A nanobody against a Fic/DOC family protein

The target was a Fic/DOC family protein, or possibly one domain of it. The site was a mostly helical surface that mixed hydrophobic and aromatic side chains with charged ones.

The target sequence: MAPAIPEKTFEDILDFHVKFERIHPFQDGNGRVGRLIMFKECLKYNIVPFIIEDNLKMFYYRGLKEWDNEKGYLTDTCLTAQDKYKAYLDYFRITY

The starting binder, a nanobody of 126 residues: QVQLVESGGGLVQPGGSLRLSCAASGSDFRFRYKGWYRQAPGKQRELVAHILLAGTTFYADSVKGRFTISRDNAKNTVYLQMNSLKPEDTAVYYCNEDAPPFGDYDDDDDDEYTSWGQGTQVTVSS

The two are predicted to dock like this:
């Protein structure tokens, strides 16, 4: 029986995402499966989710590359995307 | 190409303060990393402070606790507040912008997506 998993932070979710992307690359789905899983993990742990849109894709790829050296790049990119998602929630008056 | 104009440099006594400004012209200010670098005579240009898209900041150890980088996206301006200035802070201060290529990625093109201002002199002396 596995021990209880402690509450996950934003960084924990990103760390898992980076490791998932390294272990299970997809030919024609590259990061899409991993990003869907990350979205669901945010919901599971009561973290506002986000979507990496085209204008952030190259920052996101830099963030994945730099994760072991500097976690701030990916974290900042994902926070930028999360801010946009929060703006949509605010527009539709969804409390978060 | 983005043009960057620094201002706010000058002569100040040790312990004093200055606020540098860097005005950028360009439509994509929000999607650029911003930084301040400095270069003293005879030395290589070094990073002072760096601010990312969502406001994540990095500082050189020599300036932590004394310098604060910030950005105002509405004014297309990045700032460096420099407090408790020391003679060793004397240098030409440059702001820069850096972003990965839009659409296509090429290592040879990375330098073309980095923009620098002309610099502003900061002198800390008695």
């Amino acid at each position: 029986m596995a021990p209880a998993i402690p509450e996950k932070t934003f960084e924990d979710i990103l760390d898992f995402h980076v490791k998932f992307e390294r272990i299970h690359p997809f030919q024609d789905g590259n990061g899409r499966v991993g990003r869907l899983i990350m979205f669901k993990e945010c919901l599971k742990y009561n973290i506002v989710p986000f979507i990496i849109e085209d204008n952030l894709k190259m920052f996101y790829y830099r963030g994945l590359k730099e994760w072991d050296n500097e976690k701030g790049y990916l974290t900042d990119t994902c926070l930028t995307a999360q801010d946009k998602y929060k703006a949509y929630l605010d527009y539709f008056r969804i409390t978060y | 190409q983005v043009q960057l104009v620094e201002s706010g440099g000058g002569l100040v006594q040790p312990g004093g303060s200055l606020r540098l400004s860097c005005a950028a012209s360009g439509s994509d200010f929000r999607f650029r990393y911003k930084g301040w670098y400095r270069q003293a005579p005879g030395k290589q240009r070094e990073l002072v402070a760096h601010i990312l898209l969502a406001g994540t900041t990095f500082y050189a150890d020599s300036v932590k606790g004394r310098f604060t980088i910030s950005r105002d996206n509405a004014k297309n301006t990045v700032y460096l507040q420099m407090n408790s200035l020391k003679p060793e802070d004397t240098a030409v201060y440059y702001c820069n912008e850096d972003a990965p290529p839009f659409g296509d990625y090429d290592d040879d093109d990375d330098d073309e997506y980095t923009s620098w201002g002309q610099g502003t002199q900061v002198t800390v002396s008695s």

Numbering ran sequentially along each chain, without an antibody scheme. The nanobody's CDR1 lay against the target's Asn55, Leu56, Phe59, Arg62 and Tyr73, its CDR2 gathered around the target's Asp76, and its CDR3 reached the target's Met58, Phe59 and Arg62. Every structure and binding change here was predicted by a computer model, and none was measured. Each step made one mutation in the current lead, the best binder so far, and was compared with it.

The thing to know about D98A was that it left predicted binding about the same. The binder's Asp98, in CDR3, had formed a salt bridge with the target's Arg62, while alanine made no steady contact. The bridge apparently contributed little overall, and the starting design stayed the lead.

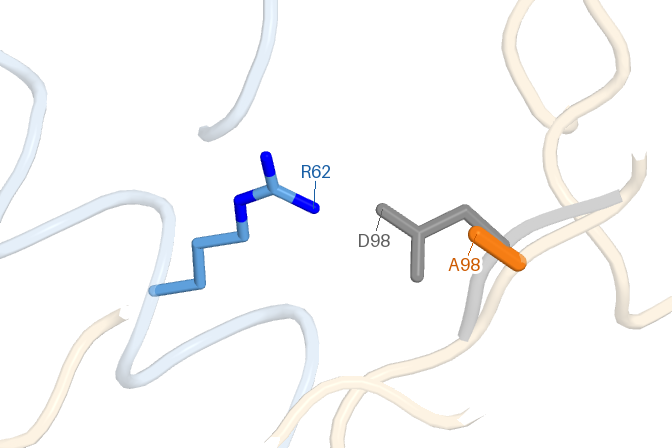
D98A beside the target's Arg62, with the old side chain in gray, the new one in orange and the target in blue. Dashes in these pictures mark polar contacts in a single prediction; the description keeps to bonds found in a majority of the models.

Next came L52N, which sharply weakened predicted affinity. Leu52, in CDR2, had rested against the target's Tyr73 and Asp76, and with asparagine the model could not place the binder reliably. A polar amide was probably a poor substitute for hydrocarbon against an aromatic ring.

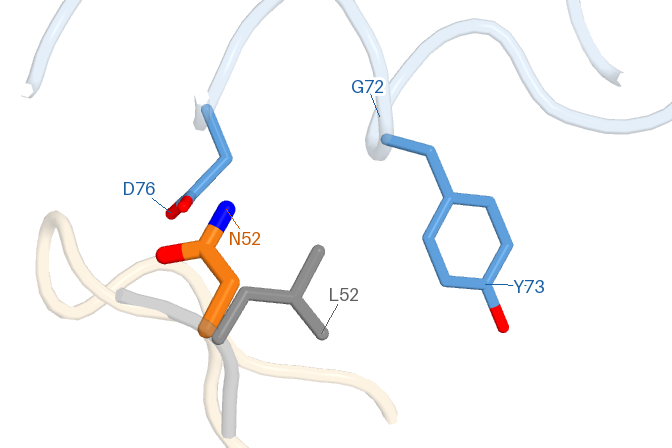
L52N laid onto the earlier pose, near the target's Gly72, Tyr73 and Asp76.

In this model, T56H appeared to leave the binder worse at binding. Thr56, in CDR2, had hydrogen-bonded to the target's Asp76 through both side chain and backbone. Histidine kept the backbone bond and touched the target's Gly72, but lost the side-chain bond, a likely cause. The binder's Phe31 also slipped off the target's Asn55.

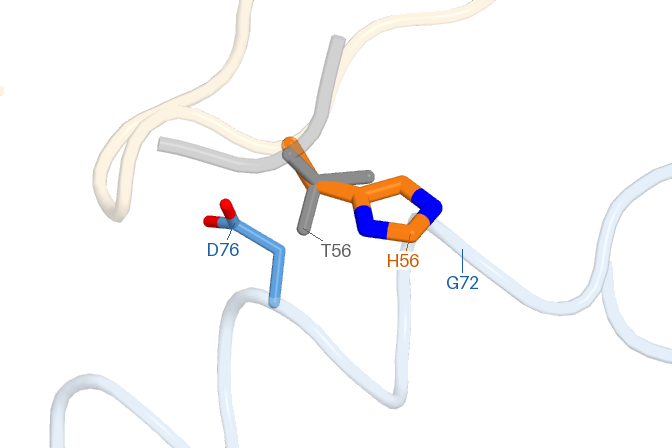
T56H with the target's Gly72 and Asp76.

With Y33F in place, the binder was predicted to underperform the lead. Tyr33, in CDR1, had touched the target's Phe59, Arg62 and Tyr73. Phenylalanine kept the aromatic neighbors but lost Arg62, and the binder's Tyr105 left the target's Met58. The hydroxyl seemed useful, although it had shown no hydrogen bond to the target.

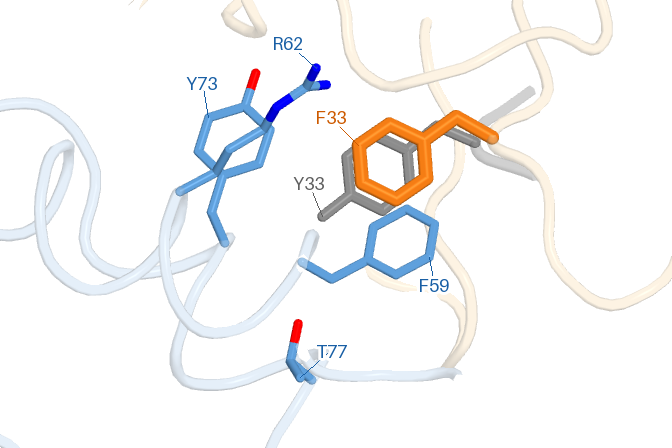
Y33F among the target's Phe59, Arg62, Tyr73 and Thr77.

Checked in silico, L53W looked like a major downgrade. Leu53, in CDR2, had nestled against the target's Phe59 and Thr80, its backbone bonded to Asp76. Tryptophan gave no trustworthy pose, perhaps because its double ring was too large for the space.

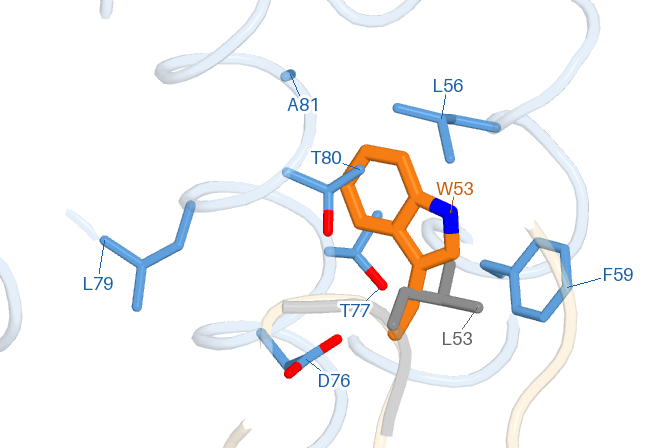
L53W laid onto the earlier pose, with target residues including Phe59, Asp76 and Thr80.

The thing to know about L52P was that it greatly weakened the predicted interaction. As with asparagine, no dependable pose emerged to replace leucine's contacts with the target's Tyr73 and Asp76. Both replacements gave up leucine's hydrophobic reach, and proline may also have distorted CDR2.

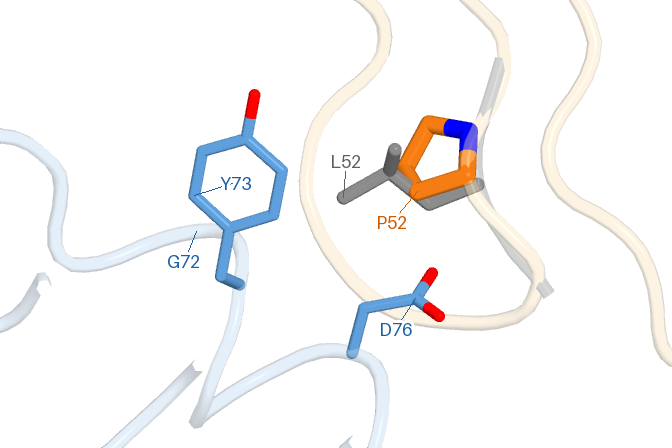
L52P laid onto the earlier pose, near the target's Gly72, Tyr73 and Asp76.

As for T56Y, it left predicted affinity roughly as it was. Like histidine, tyrosine lost the side-chain bond to the target's Asp76, kept the backbone bond and touched Gly72. It also reached the target's Glu70 with a new hydrogen bond, which plausibly made up the loss. The lead kept threonine.

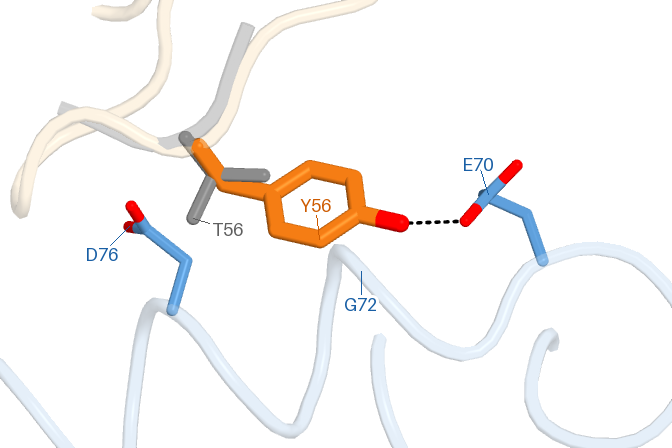
T56Y with the target's Glu70, Gly72 and Asp76.

In this model, F31Y appeared to make the binder better at binding. Phe31, in CDR1, had lain against the target's Asn55 and Leu56. Tyrosine preserved that packing and added a hydrogen bond to Asn55, the probable source of the gain, even as the binder's Tyr105 lost touch with the target's Met58. This variant became the current lead.

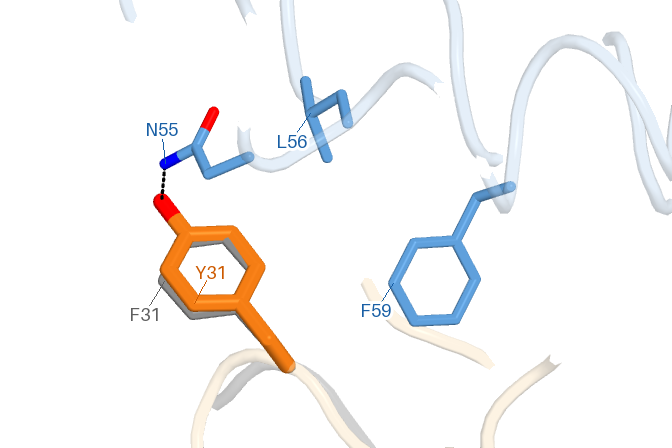
F31Y beside the target's Asn55, Leu56 and Phe59.

With Y105D in place, the binder was predicted to roughly match the new lead. Tyr105, in CDR3, now had no stable partner, and aspartate only grazed the target's Tyr61. Little seemed to be at stake here, and tyrosine stayed.

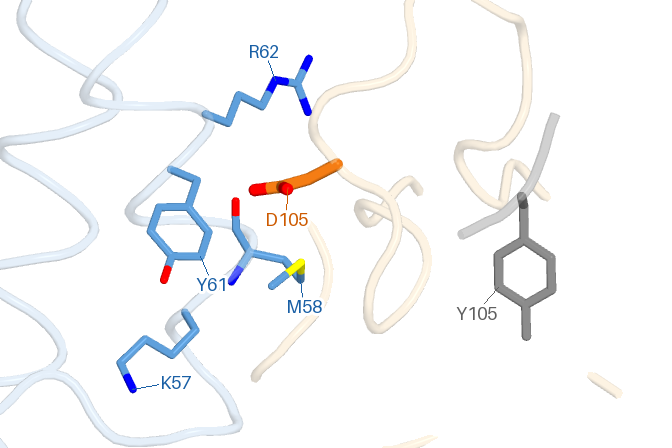
Y105D, with the old binder laid onto the new pose, near the target's Lys57, Met58, Tyr61 and Arg62.

Checked in silico, F102P looked like a wash. In the current lead, CDR3's Phe102 had leaned on the target's Met58. Proline made no lasting contact, and the binder's Phe58 left the target's Gly72. Both contacts seemed dispensable, but the mutation was not kept.

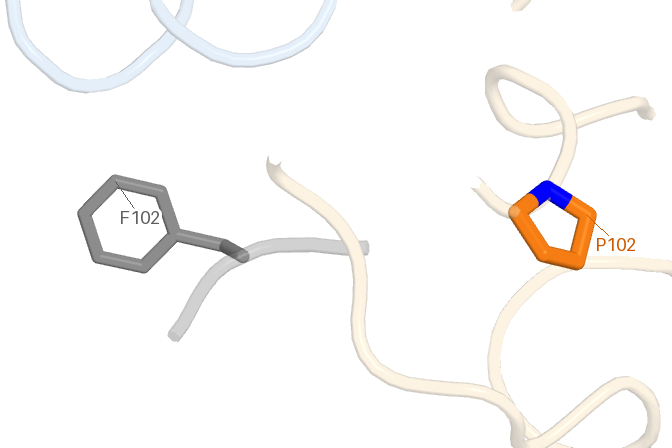
F102P, with the old binder laid onto the new pose and no target residue close enough to draw.

The thing to know about T56Q was that it weakened the predicted interaction. Glutamine retained the packing and backbone bond at the target's Asp76 but lost threonine's side-chain bond. Like histidine, and unlike tyrosine, it found no replacement, which suggested that this position needed a side-chain hydrogen bond.

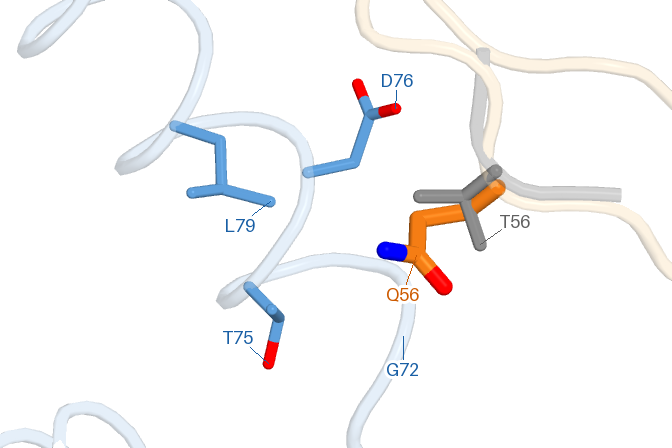
T56Q with the target's Gly72, Thr75, Asp76 and Leu79.

Then came L53F, which cut predicted affinity severely. Phenylalanine kept leucine's contacts with the target's Phe59, Thr80 and Asp76, and even added Leu56, so the contacts alone did not explain the drop. Taken with tryptophan, the result hinted that a rigid ring fitted this space poorly.

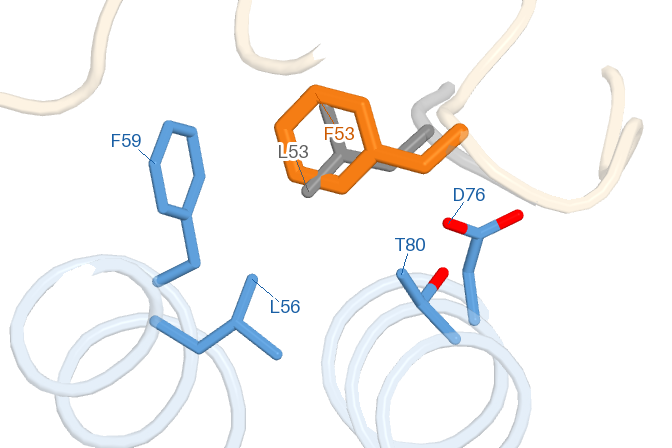
L53F among the target's Leu56, Phe59, Asp76 and Thr80.

In this model, A99E appeared to leave the binder far worse at binding. Ala99, in CDR3, had just brushed the target's Phe59, and glutamate yielded no reliable pose. A longer, charged side chain was probably hard to accommodate beside that hydrophobic ring.

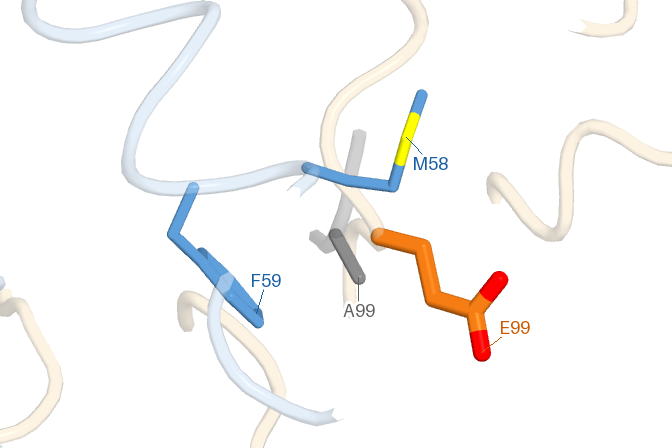
A99E near the target's Met58 and Phe59.

With F58K in place, the binder was predicted to do about as well as the lead. The binder's Phe58, in CDR2, had covered the target's Glu70, Gly72 and Tyr73. Lysine traded that for a salt bridge to Glu70, while the binder's Ala54 gained packing and a backbone bond with the target's Thr80. The exchange seemed even, and phenylalanine stayed.

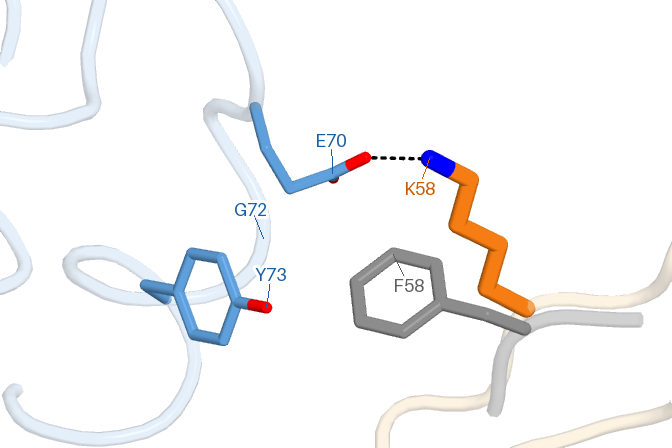
F58K with the target's Glu70, Gly72 and Tyr73.

Checked in silico, P100W looked like a downgrade. Pro100, in CDR3, had sat against the target's Met58, Phe59 and Arg62, and tryptophan lost Met58. The binder's Ala54 gained a backbone bond to the target's Thr80, but its Phe58 came away from the target's Gly72 and Tyr73. The bulky ring may have shifted how the binder was seated.

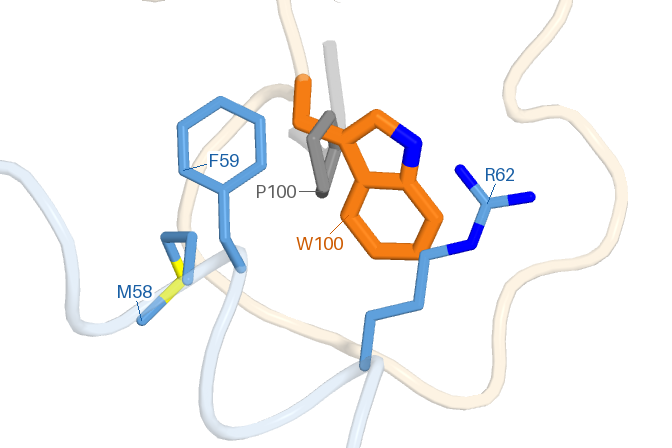
P100W against the target's Met58, Phe59 and Arg62.

The thing to know about L53K was that it drastically weakened the predicted interaction. The binder adopted a different pose, in which lysine left the target's Phe59, lay along Leu79 and Thr80, bonded through its backbone to Asp76 and Thr80, and formed a salt bridge with Asp83. Those contacts apparently could not replace leucine's compact hydrophobic fit.

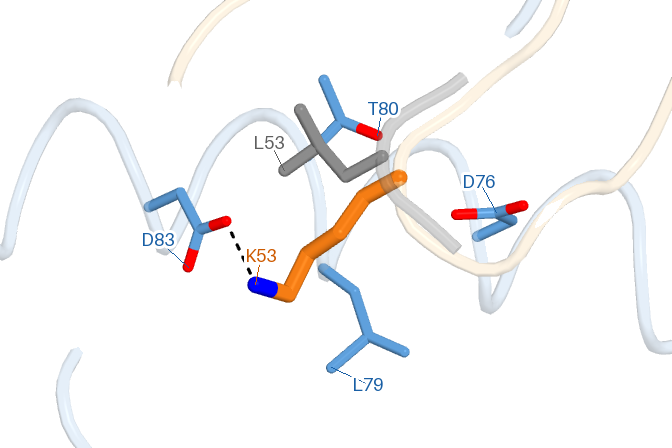
L53K, with the old binder laid onto the new pose, near the target's Asp76, Leu79, Thr80 and Asp83.

As for D98S, it improved predicted affinity. Serine gave up the salt bridge to the target's Arg62 and made no steady contact of its own, while the binder's Phe58 lost the target's Gly72. These changes did not explain the gain. Nor was removing the charge a sufficient explanation, since alanine had been neutral, albeit in the earlier lead. This variant became the current lead.

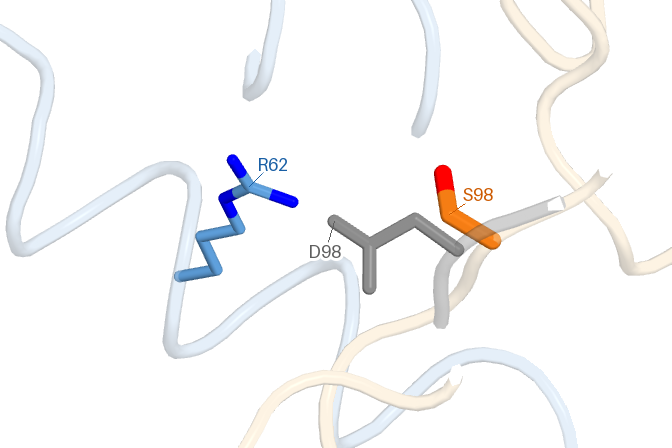
D98S beside the target's Arg62.

In this model, F58Y appeared to leave the binder no better or worse. The binder's Phe58 now touched only the target's Glu70, and tyrosine added a hydrogen bond to that contact. As with lysine, a polar link to Glu70 brought no clear benefit, perhaps because water competed for it. The lead was unchanged.

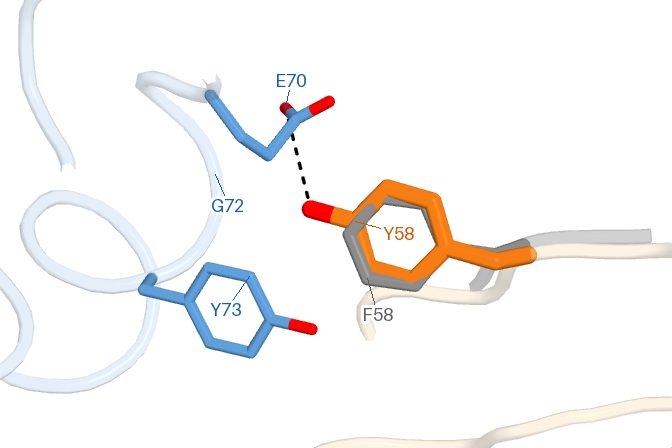
F58Y with the target's Glu70, Gly72 and Tyr73.

The best design overall carried F31Y and D98S, and was predicted to bind far better than the start, though its modelled interface was only moderately confident. In that model the target's Arg62 paired with the binder's Glu112, and the target's Tyr61 touched the binder's Tyr105.

The final sequence: QVQLVESGGGLVQPGGSLRLSCAASGSDFRYRYKGWYRQAPGKQRELVAHILLAGTTFYADSVKGRFTISRDNAKNTVYLQMNSLKPEDTAVYYCNESAPPFGDYDDDDDDEYTSWGQGTQVTVSS

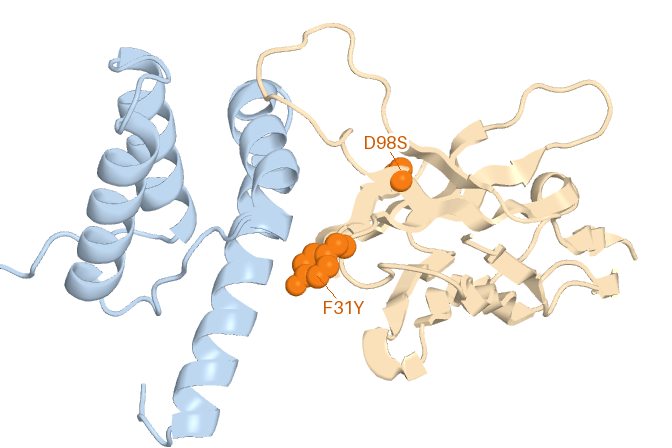
The final complex, with the target in pale blue, the binder in pale orange and the side chains at positions 31 and 98 as orange spheres.

So what did this target want? The predictions favored a CDR2 with leucines at 52 and 53 against the target's Tyr73, Phe59 and Thr80, backbone bonds from positions 53 through 56 to the target's Asp76, and a side-chain hydrogen bond from 56, as threonine supplied. In CDR1 they favored tyrosines at 31, bonding to the target's Asn55, and at 33, against its aromatic residues. In CDR3 they favored serine at 98, for reasons that remained unclear, and compact alanine and proline at 99 and 100, beside the target's Phe59.

Binder positions 58, 102 and 105 tolerated the changes tried. The predictions argued against asparagine or proline at 52, rings or lysine at 53, histidine or glutamine at 56, losing the hydroxyl at 33, glutamate at 99 and tryptophan at 100. On this surface, an extra salt bridge or contact did not by itself mean better predicted binding.